Changing a minibinder against a DUF4406 protein

The target is a bacterial DUF4406 domain-containing protein.

Target sequence: MAKVIYVAGKFRAKTAYGIHLNVLKAEAKALELWRDGWVVICPHLNTANFQGELPDEVWLEGTMEMLRRCDAIYMTEGYEQSEGSMAELEEAKRLGLEIIFE

Starting binder: LLAELERQAEQANARQLRVVARFLNDLGARLERERGGRFIDPDAPDDAFPDDASPEEALSFARIELRRVFRLSSPEEQERHARSLERKIEAAR

In silico complex, binder last:
Amino acid sequence: MAKVIYVAGKFRAKTAYGIHLNVLKAEAKALELWRDGWVVICPHLNTANFQGELPDEVWLEGTMEMLRRCDAIYMTEGYEQSEGSMAELEEAKRLGLEIIFE
Amino acid sequence: LLAELERQAEQANARQLRVVARFLNDLGARLERERGGRFIDPDAPDDAFPDDASPEEALSFARIELRRVFRLSSPEEQERHARSLERKIEAAR
């Protein structure tokens, strides 16, 4: 049975372009993980460009639910600077998910 | 209207694309702030749009952000945005 991995990394930035760059970094890592044989959930790609359509909580709570359905979490470089990624790491620890660091 | 602007951006030169991308970067952040969104963080490290972005990078960002800006905008606002963009493209000719 294939294992499912969640890509965690920062999203917030000072500008829309900064958010765009964060999405591109997550995209690149997602592709690497697919090539390594994982089934990949990349929340950056799932909700990219939807910011502003609904309250922020919808995206934050929805992506946390995606994580809970995964087998592993991949912590991208710089995750320590992201409150959202740190919260996801703590939830992954609570659930006993496999944790992989970049 | 959106499809027309996308076509114009695809035909724009490198200088015009950077002007468009910078305009959309500022407008997109402003619209998100007005709607109470918090993913744009004014206290984050400066990541201003790079002066030397390739035309390909500028176009890729501009297409994505234009669609977002339009989705967040009313039909009247979309027309206003389009006129502003067309003026910026023409001025950077």

None of these binders has been made or tested; structures and binding effects alike are computed predictions.

Which way does predicted binding move with binder changes A29->S and I40->V?

Result: Upward, so this candidate becomes the running best. In the binder's helix 2, S29 adds a hydroxyl that hydrogen-bonds to the backbone of target A16, and N25 gains a bond to target T15. In the binder's loop, the smaller V40 keeps target T15 but releases A16 and I19. The new bonds may explain the gain, though neither change is tried alone.

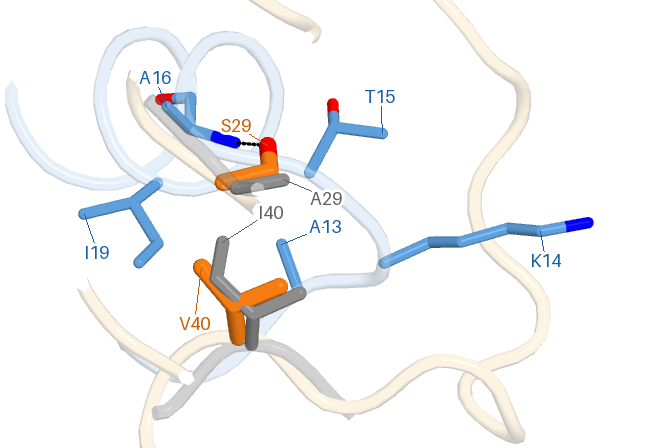
I40->V and A29->S near target T15, A16 and I19, with old side chains gray, new ones orange and target residues blue. Here and below, any dashes link polar atoms that lie close in one sampled model; the discussion ignores those that don't recur across predictions.

Is modelled binding preserved, improved or reduced following D46->G and F49->L in the loop?

Result: Greatly reduced. G46 makes a backbone hydrogen bond to target K14, but L49 loses the contact its aromatic predecessor had with target Y17. Binder N25 also loses its bonds to target T15, A16 and Y17.

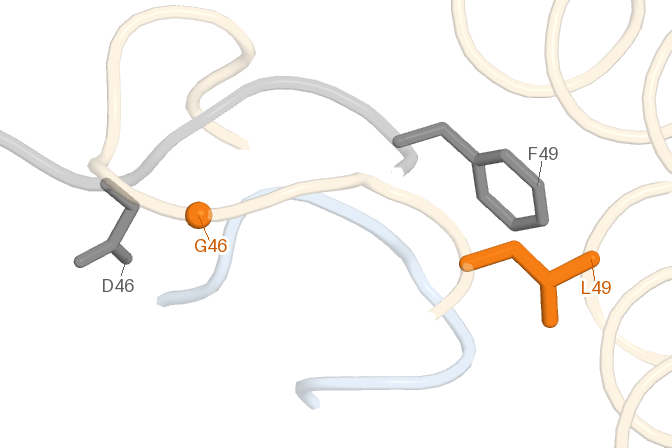
D46->G and F49->L, with no target residue close enough to draw.

Are D47->K in the loop and F61->V in helix 3 predicted to be enhancing, neutral or detrimental?

Result: Strongly detrimental. The candidate cannot be placed reliably on the target. D47 only grazed target T15, whereas F61 covered target A16, Y17 and H20, a patch valine may be too small to fill.

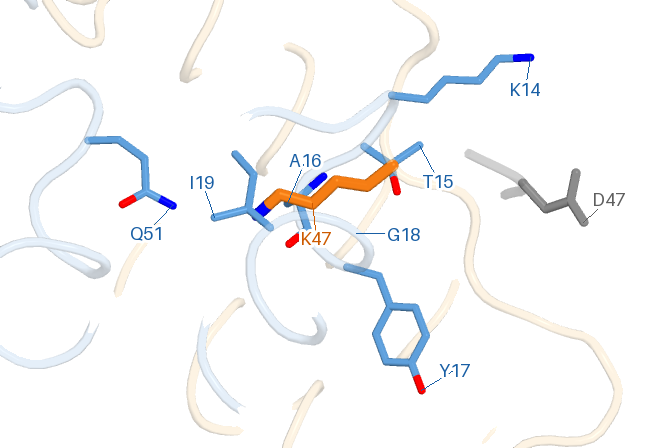
D47->K overlaid near target K14, T15 and A16.

How would you characterise the impact of D46->S and L72->Q on the modelled bound state?

Result: It is destabilised. S46 brushes target K14, as aspartate did. In helix 3, Q72 trades leucine's packing against target G52 and E53 for a hydrogen bond to the backbone of target Q51, which binder R68 loses. The polar bond seems a poor exchange.

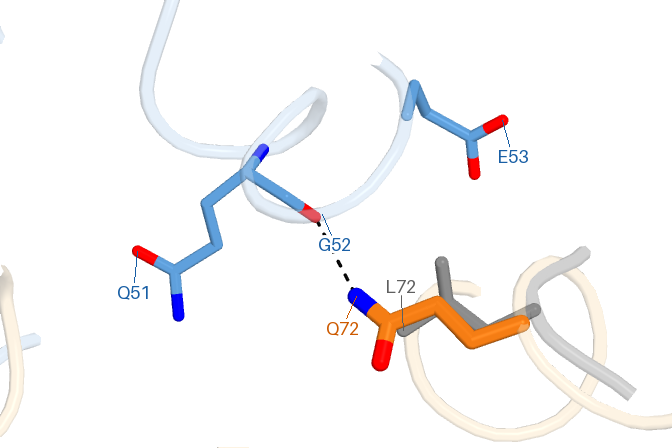
L72->Q beside target Q51, G52 and E53.

Does predicted binding get worse or better with E32->Q and D46->E?

Result: Most likely neither, and the running best stays. In helix 2, Q32 removes a negative charge near target D56 but loosens contact with target Q51. The longer E46 forms a salt bridge with target K14. Losses elsewhere, including binder R68's bond to target Q51, may offset these electrostatic gains.

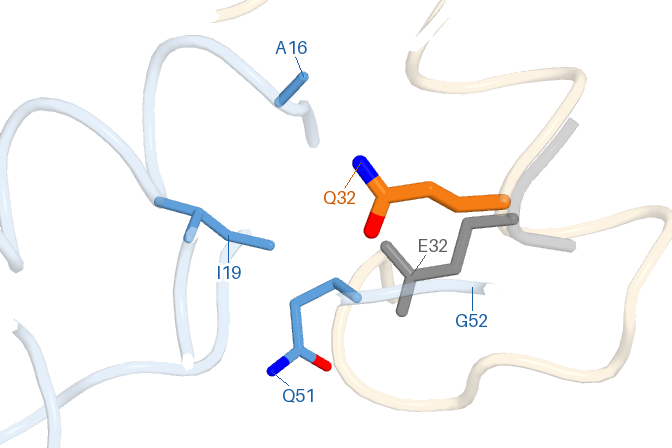
E32->Q near target A16, I19 and Q51.

Is predicted binding lost with F39->L and L72->P?

Result: Yes, it declines steeply, and the binder's placement is uncertain. The loop's F39 nestled among target F11, R12, D56, W59 and L60, where leucine offers less surface. Proline may also distort helix 3 beside target G52 and E53.

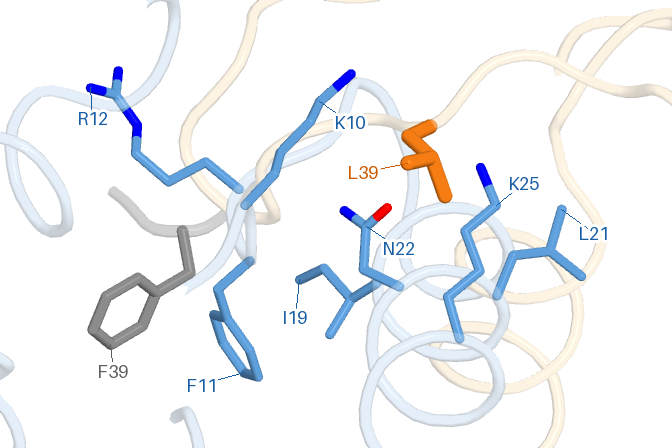
F39->L overlaid near target F11, R12 and I19.

Which direction does computed binding move with D41->E and I64->V?

Result: Downward. The loop's E41 rests against target R12 but loses the backbone-to-backbone hydrogen bond with target A13. In helix 3, the shorter V64 leaves target N49 and just skims H20. Either loss could matter.

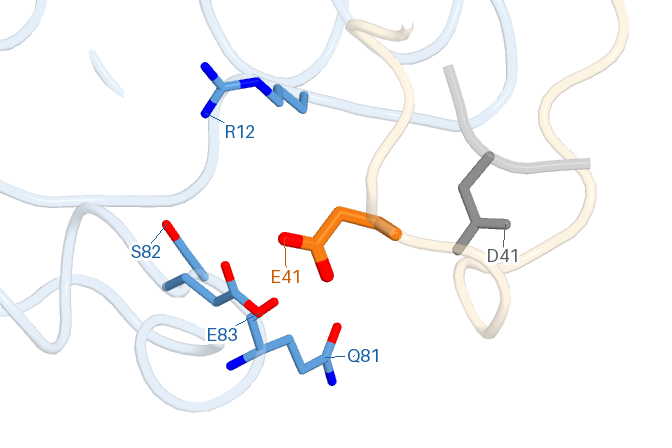
D41->E near target R12 and Q81.

Is predicted binding preserved, improved or reduced following D41->P and E65->P?

Result: Sharply reduced, with no dependable bound arrangement. Proline lacks a backbone NH, so it could disrupt both D41's pairing with target A13 and helix 3, where E65 lay at the edge of target A16.

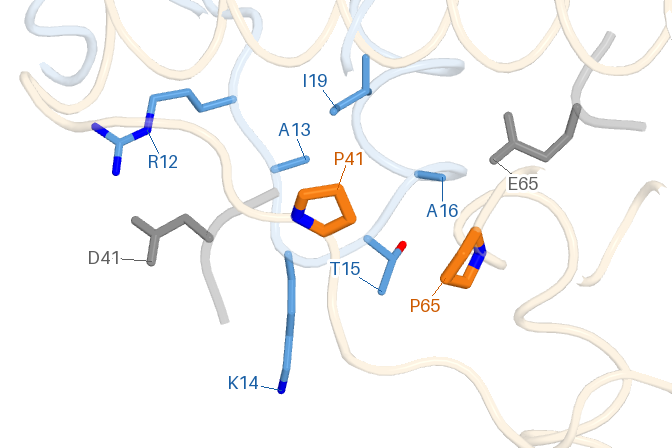
D41->P and E65->P overlaid near target A13, T15 and A16.

Classify the predicted effect of D41->E and R68->E on affinity: enhancing, neutral or detrimental?

Result: Highly detrimental. E41 again swaps target A13 for R12. In helix 3, E68 nearly leaves target N49 and cannot donate arginine's hydrogen bond to the backbone of target Q51. Since D41->E fares less badly alongside I64->V, reversing this charge appears costlier than trimming I64.

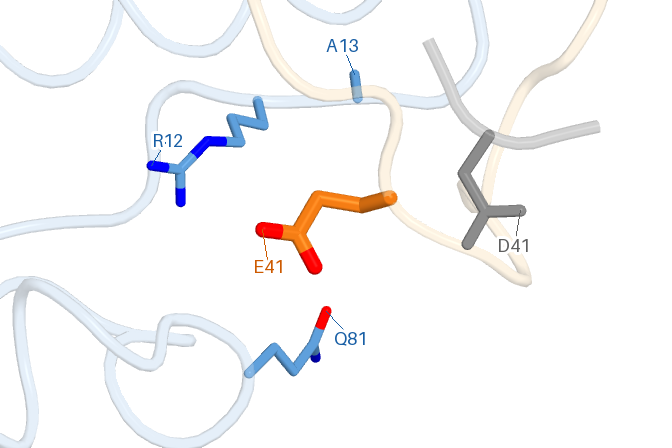
D41->E near target R12, A13 and Q81.

What do N25->Q and F61->L do to the modelled bound state?

Result: It is severely destabilised, and no credible complex emerges. N25 bonded to target T15 and the backbone of A16 and Y17, a geometry glutamine may overshoot. Leucine, meanwhile, removes the ring that lay against target Y17 and H20.

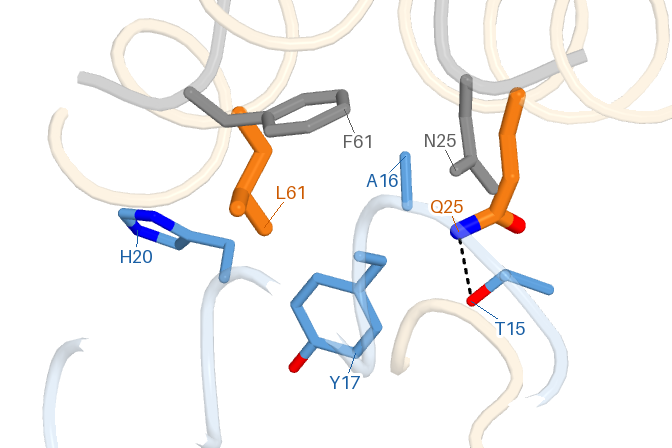
N25->Q and F61->L beside target T15, A16, Y17 and H20.

Should we expect worse or better binding with R38->Y and R71->Y?

Result: Much worse, most likely. The loop's Y38 keeps its backbone bonds to target R12 and D56 and leans on D56, W59 and L60, while binder F39 loses target D56. In helix 3, uncharged Y71 forfeits the salt bridge to target E53 and the bond to N49's backbone, which may outweigh the added packing.

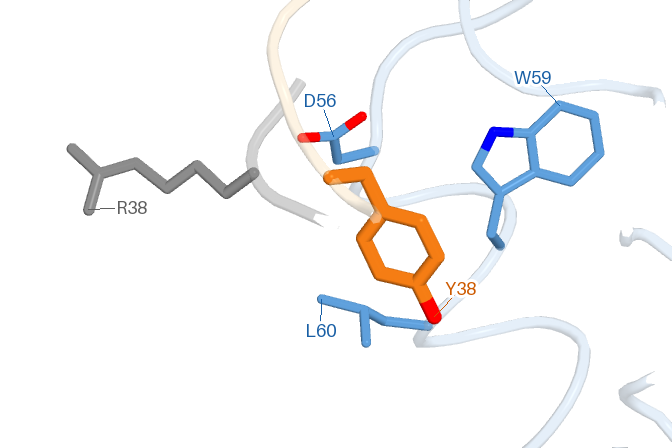
R38->Y beside target D56, W59 and L60.

Does the model lose binding with N25->V and R35->T in helix 2?

Result: Yes, heavily. V25 still touches target T15, but its nonpolar side chain cannot hydrogen-bond. The short T35 no longer reaches target G52, and binder S29 loses its bond to target A16.

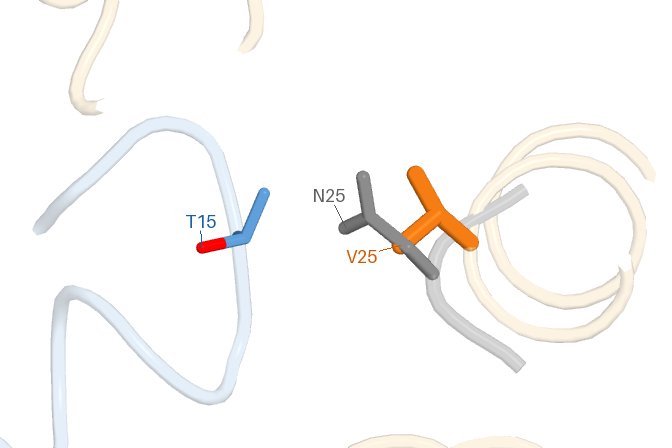
N25->V beside target T15.

Where does predicted binding go with P50->I and F61->W?

Result: Upward, and this candidate becomes the running best. The loop's I50 keeps proline's contact with target Y17, although binder F49 loses its own. W61 meets the same target A16, Y17 and H20, perhaps filling the patch better with its larger ring. Binder P42 and D46 now engage target K14, and D47 forms a salt bridge with target K10. Either change could be responsible.

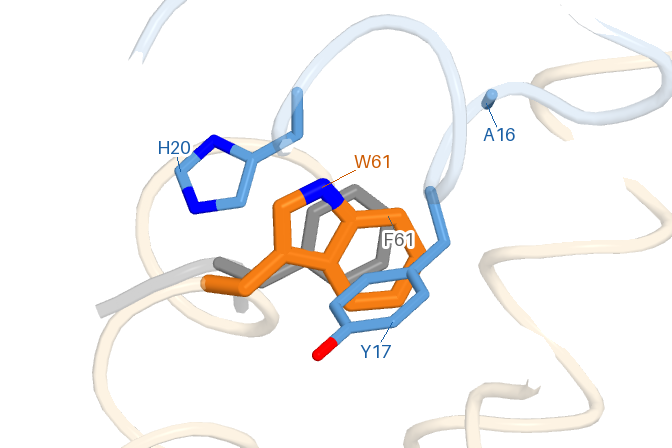
F61->W beside target A16, Y17 and H20.

Is computed binding preserved, improved or reduced following N25->M and E65->N?

Result: Drastically reduced, leaving the binder's position unresolved. E65 had little contact to lose, while methionine cannot reproduce N25's hydrogen bonds to target T15, A16 and Y17, making it the likelier cause.

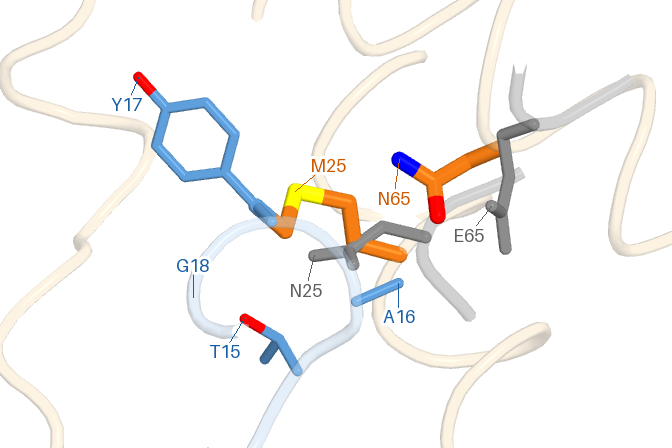
N25->M and E65->N near target T15, A16 and Y17.

Are the loop changes A44->I and A48->V expected to be enhancing, neutral or detrimental?

Result: Very detrimental. I44 keeps target A13 but shifts from K14 to R12, and V48 firms up a faint contact with target L21. Binder N25 loses its hydrogen bonds, suggesting that the extra bulk displaces the binder.

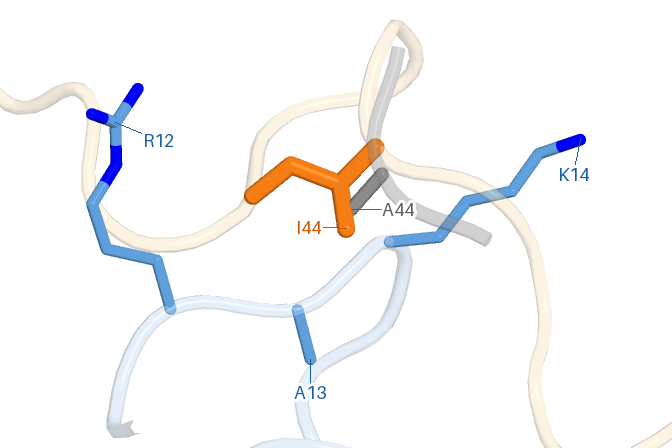
A44->I beside target R12, A13 and K14.

How does the predicted bound state respond to F39->Y and I50->D?

Result: It is greatly destabilised, with no trustworthy fit. Tyrosine adds a hydroxyl to the ring that sat among target F11, W59 and L60, and aspartate puts a charge where I50 met target Y17. Both may be too polar.

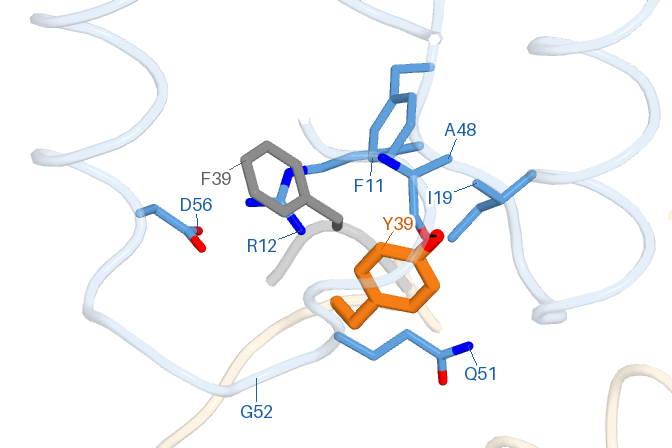
F39->Y near target F11, R12 and D56.

Is modelled binding worse or better with G28->Y and W61->Q?

Result: Far worse, most likely. In helix 2, Y28 presses against target A16, which glycine hardly met. Q61 hydrogen-bonds to target H20 and keeps Y17 but loses A16, while binder N25 lets go of target T15. Crowding or the missing ring could explain this.

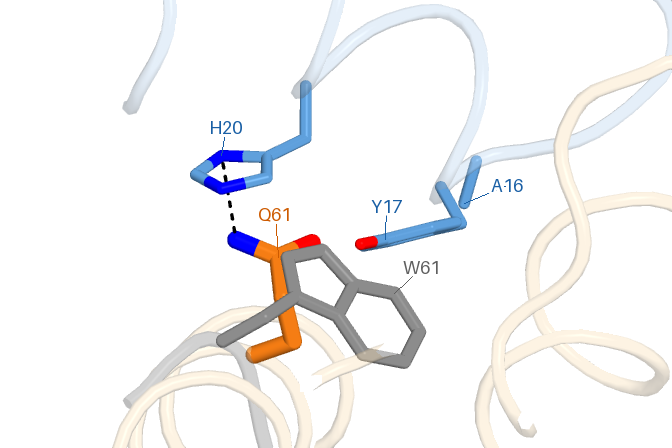
W61->Q beside target A16, Y17 and H20.

Is binding expected to be lost with V40->Y and L72->G?

Result: Yes, it falls a long way. Bulky Y40 moves from target T15 to K14 and makes a backbone bond to R12. G72 has no side chain to cover target G52 and E53, and binder N25 loses its hold on target T15.

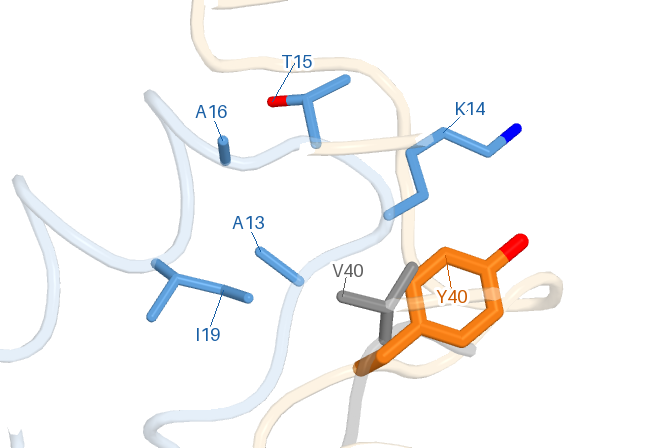
V40->Y near target K14, T15 and A16.

Which direction does predicted binding move with R71->K and L72->H?

Result: Steeply downward. K71 keeps the charge but loses target N49 and E53, suggesting that arginine's reach and shape matter. H72 hydrogen-bonds to target E53 but leaves G52, and binder R35 and R68 lose their bonds to the target backbone.

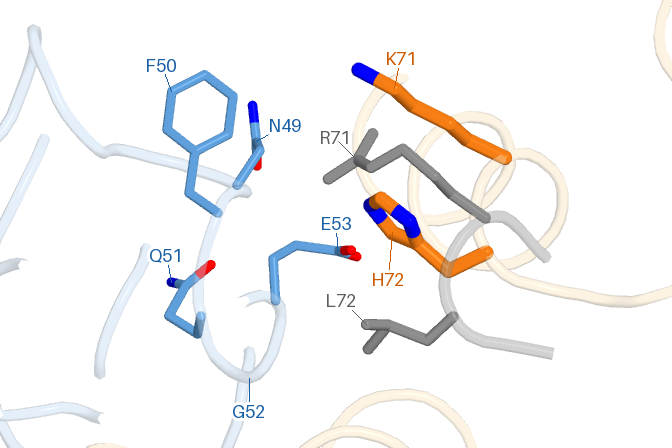
R71->K and L72->H near target N49, G52 and E53.

The best design carries A29->S, I40->V, P50->I and F61->W. Its interface is modelled with confidence, and its predicted binding is far better than the starting binder's.

Final binder: LLAELERQAEQANARQLRVVARFLNDLGSRLERERGGRFVDPDAPDDAFIDDASPEEALSWARIELRRVFRLSSPEEQERHARSLERKIEAAR

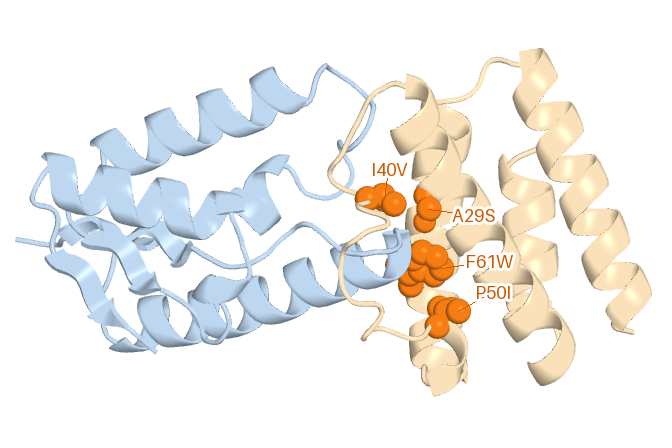
The final complex, with the target pale blue, the binder pale orange and changed side chains as orange spheres.

What, then, does this target want? Changes come in pairs, so preferences at single positions are inferences. Around target T15 to H20, the predictions favor compact hydrogen-bonding side chains at binder N25 and S29, a large aromatic at 61, and nonpolar contact from V40 and I50. They favor phenylalanine at binder 39 against target F11, W59 and L60, with the loop's backbone paired to target A13. Along target N49 to E53, they favor arginines at binder 35, 68 and 71, isoleucine at 64 and leucine at 72.

The predictions argue against replacing binder N25, shrinking the ring at 61, adding bulk at 40 or 44, and putting proline at 41 or in helix 3. They also favor keeping the existing network intact, since a new salt bridge or hydrogen bond often arrives with no overall gain.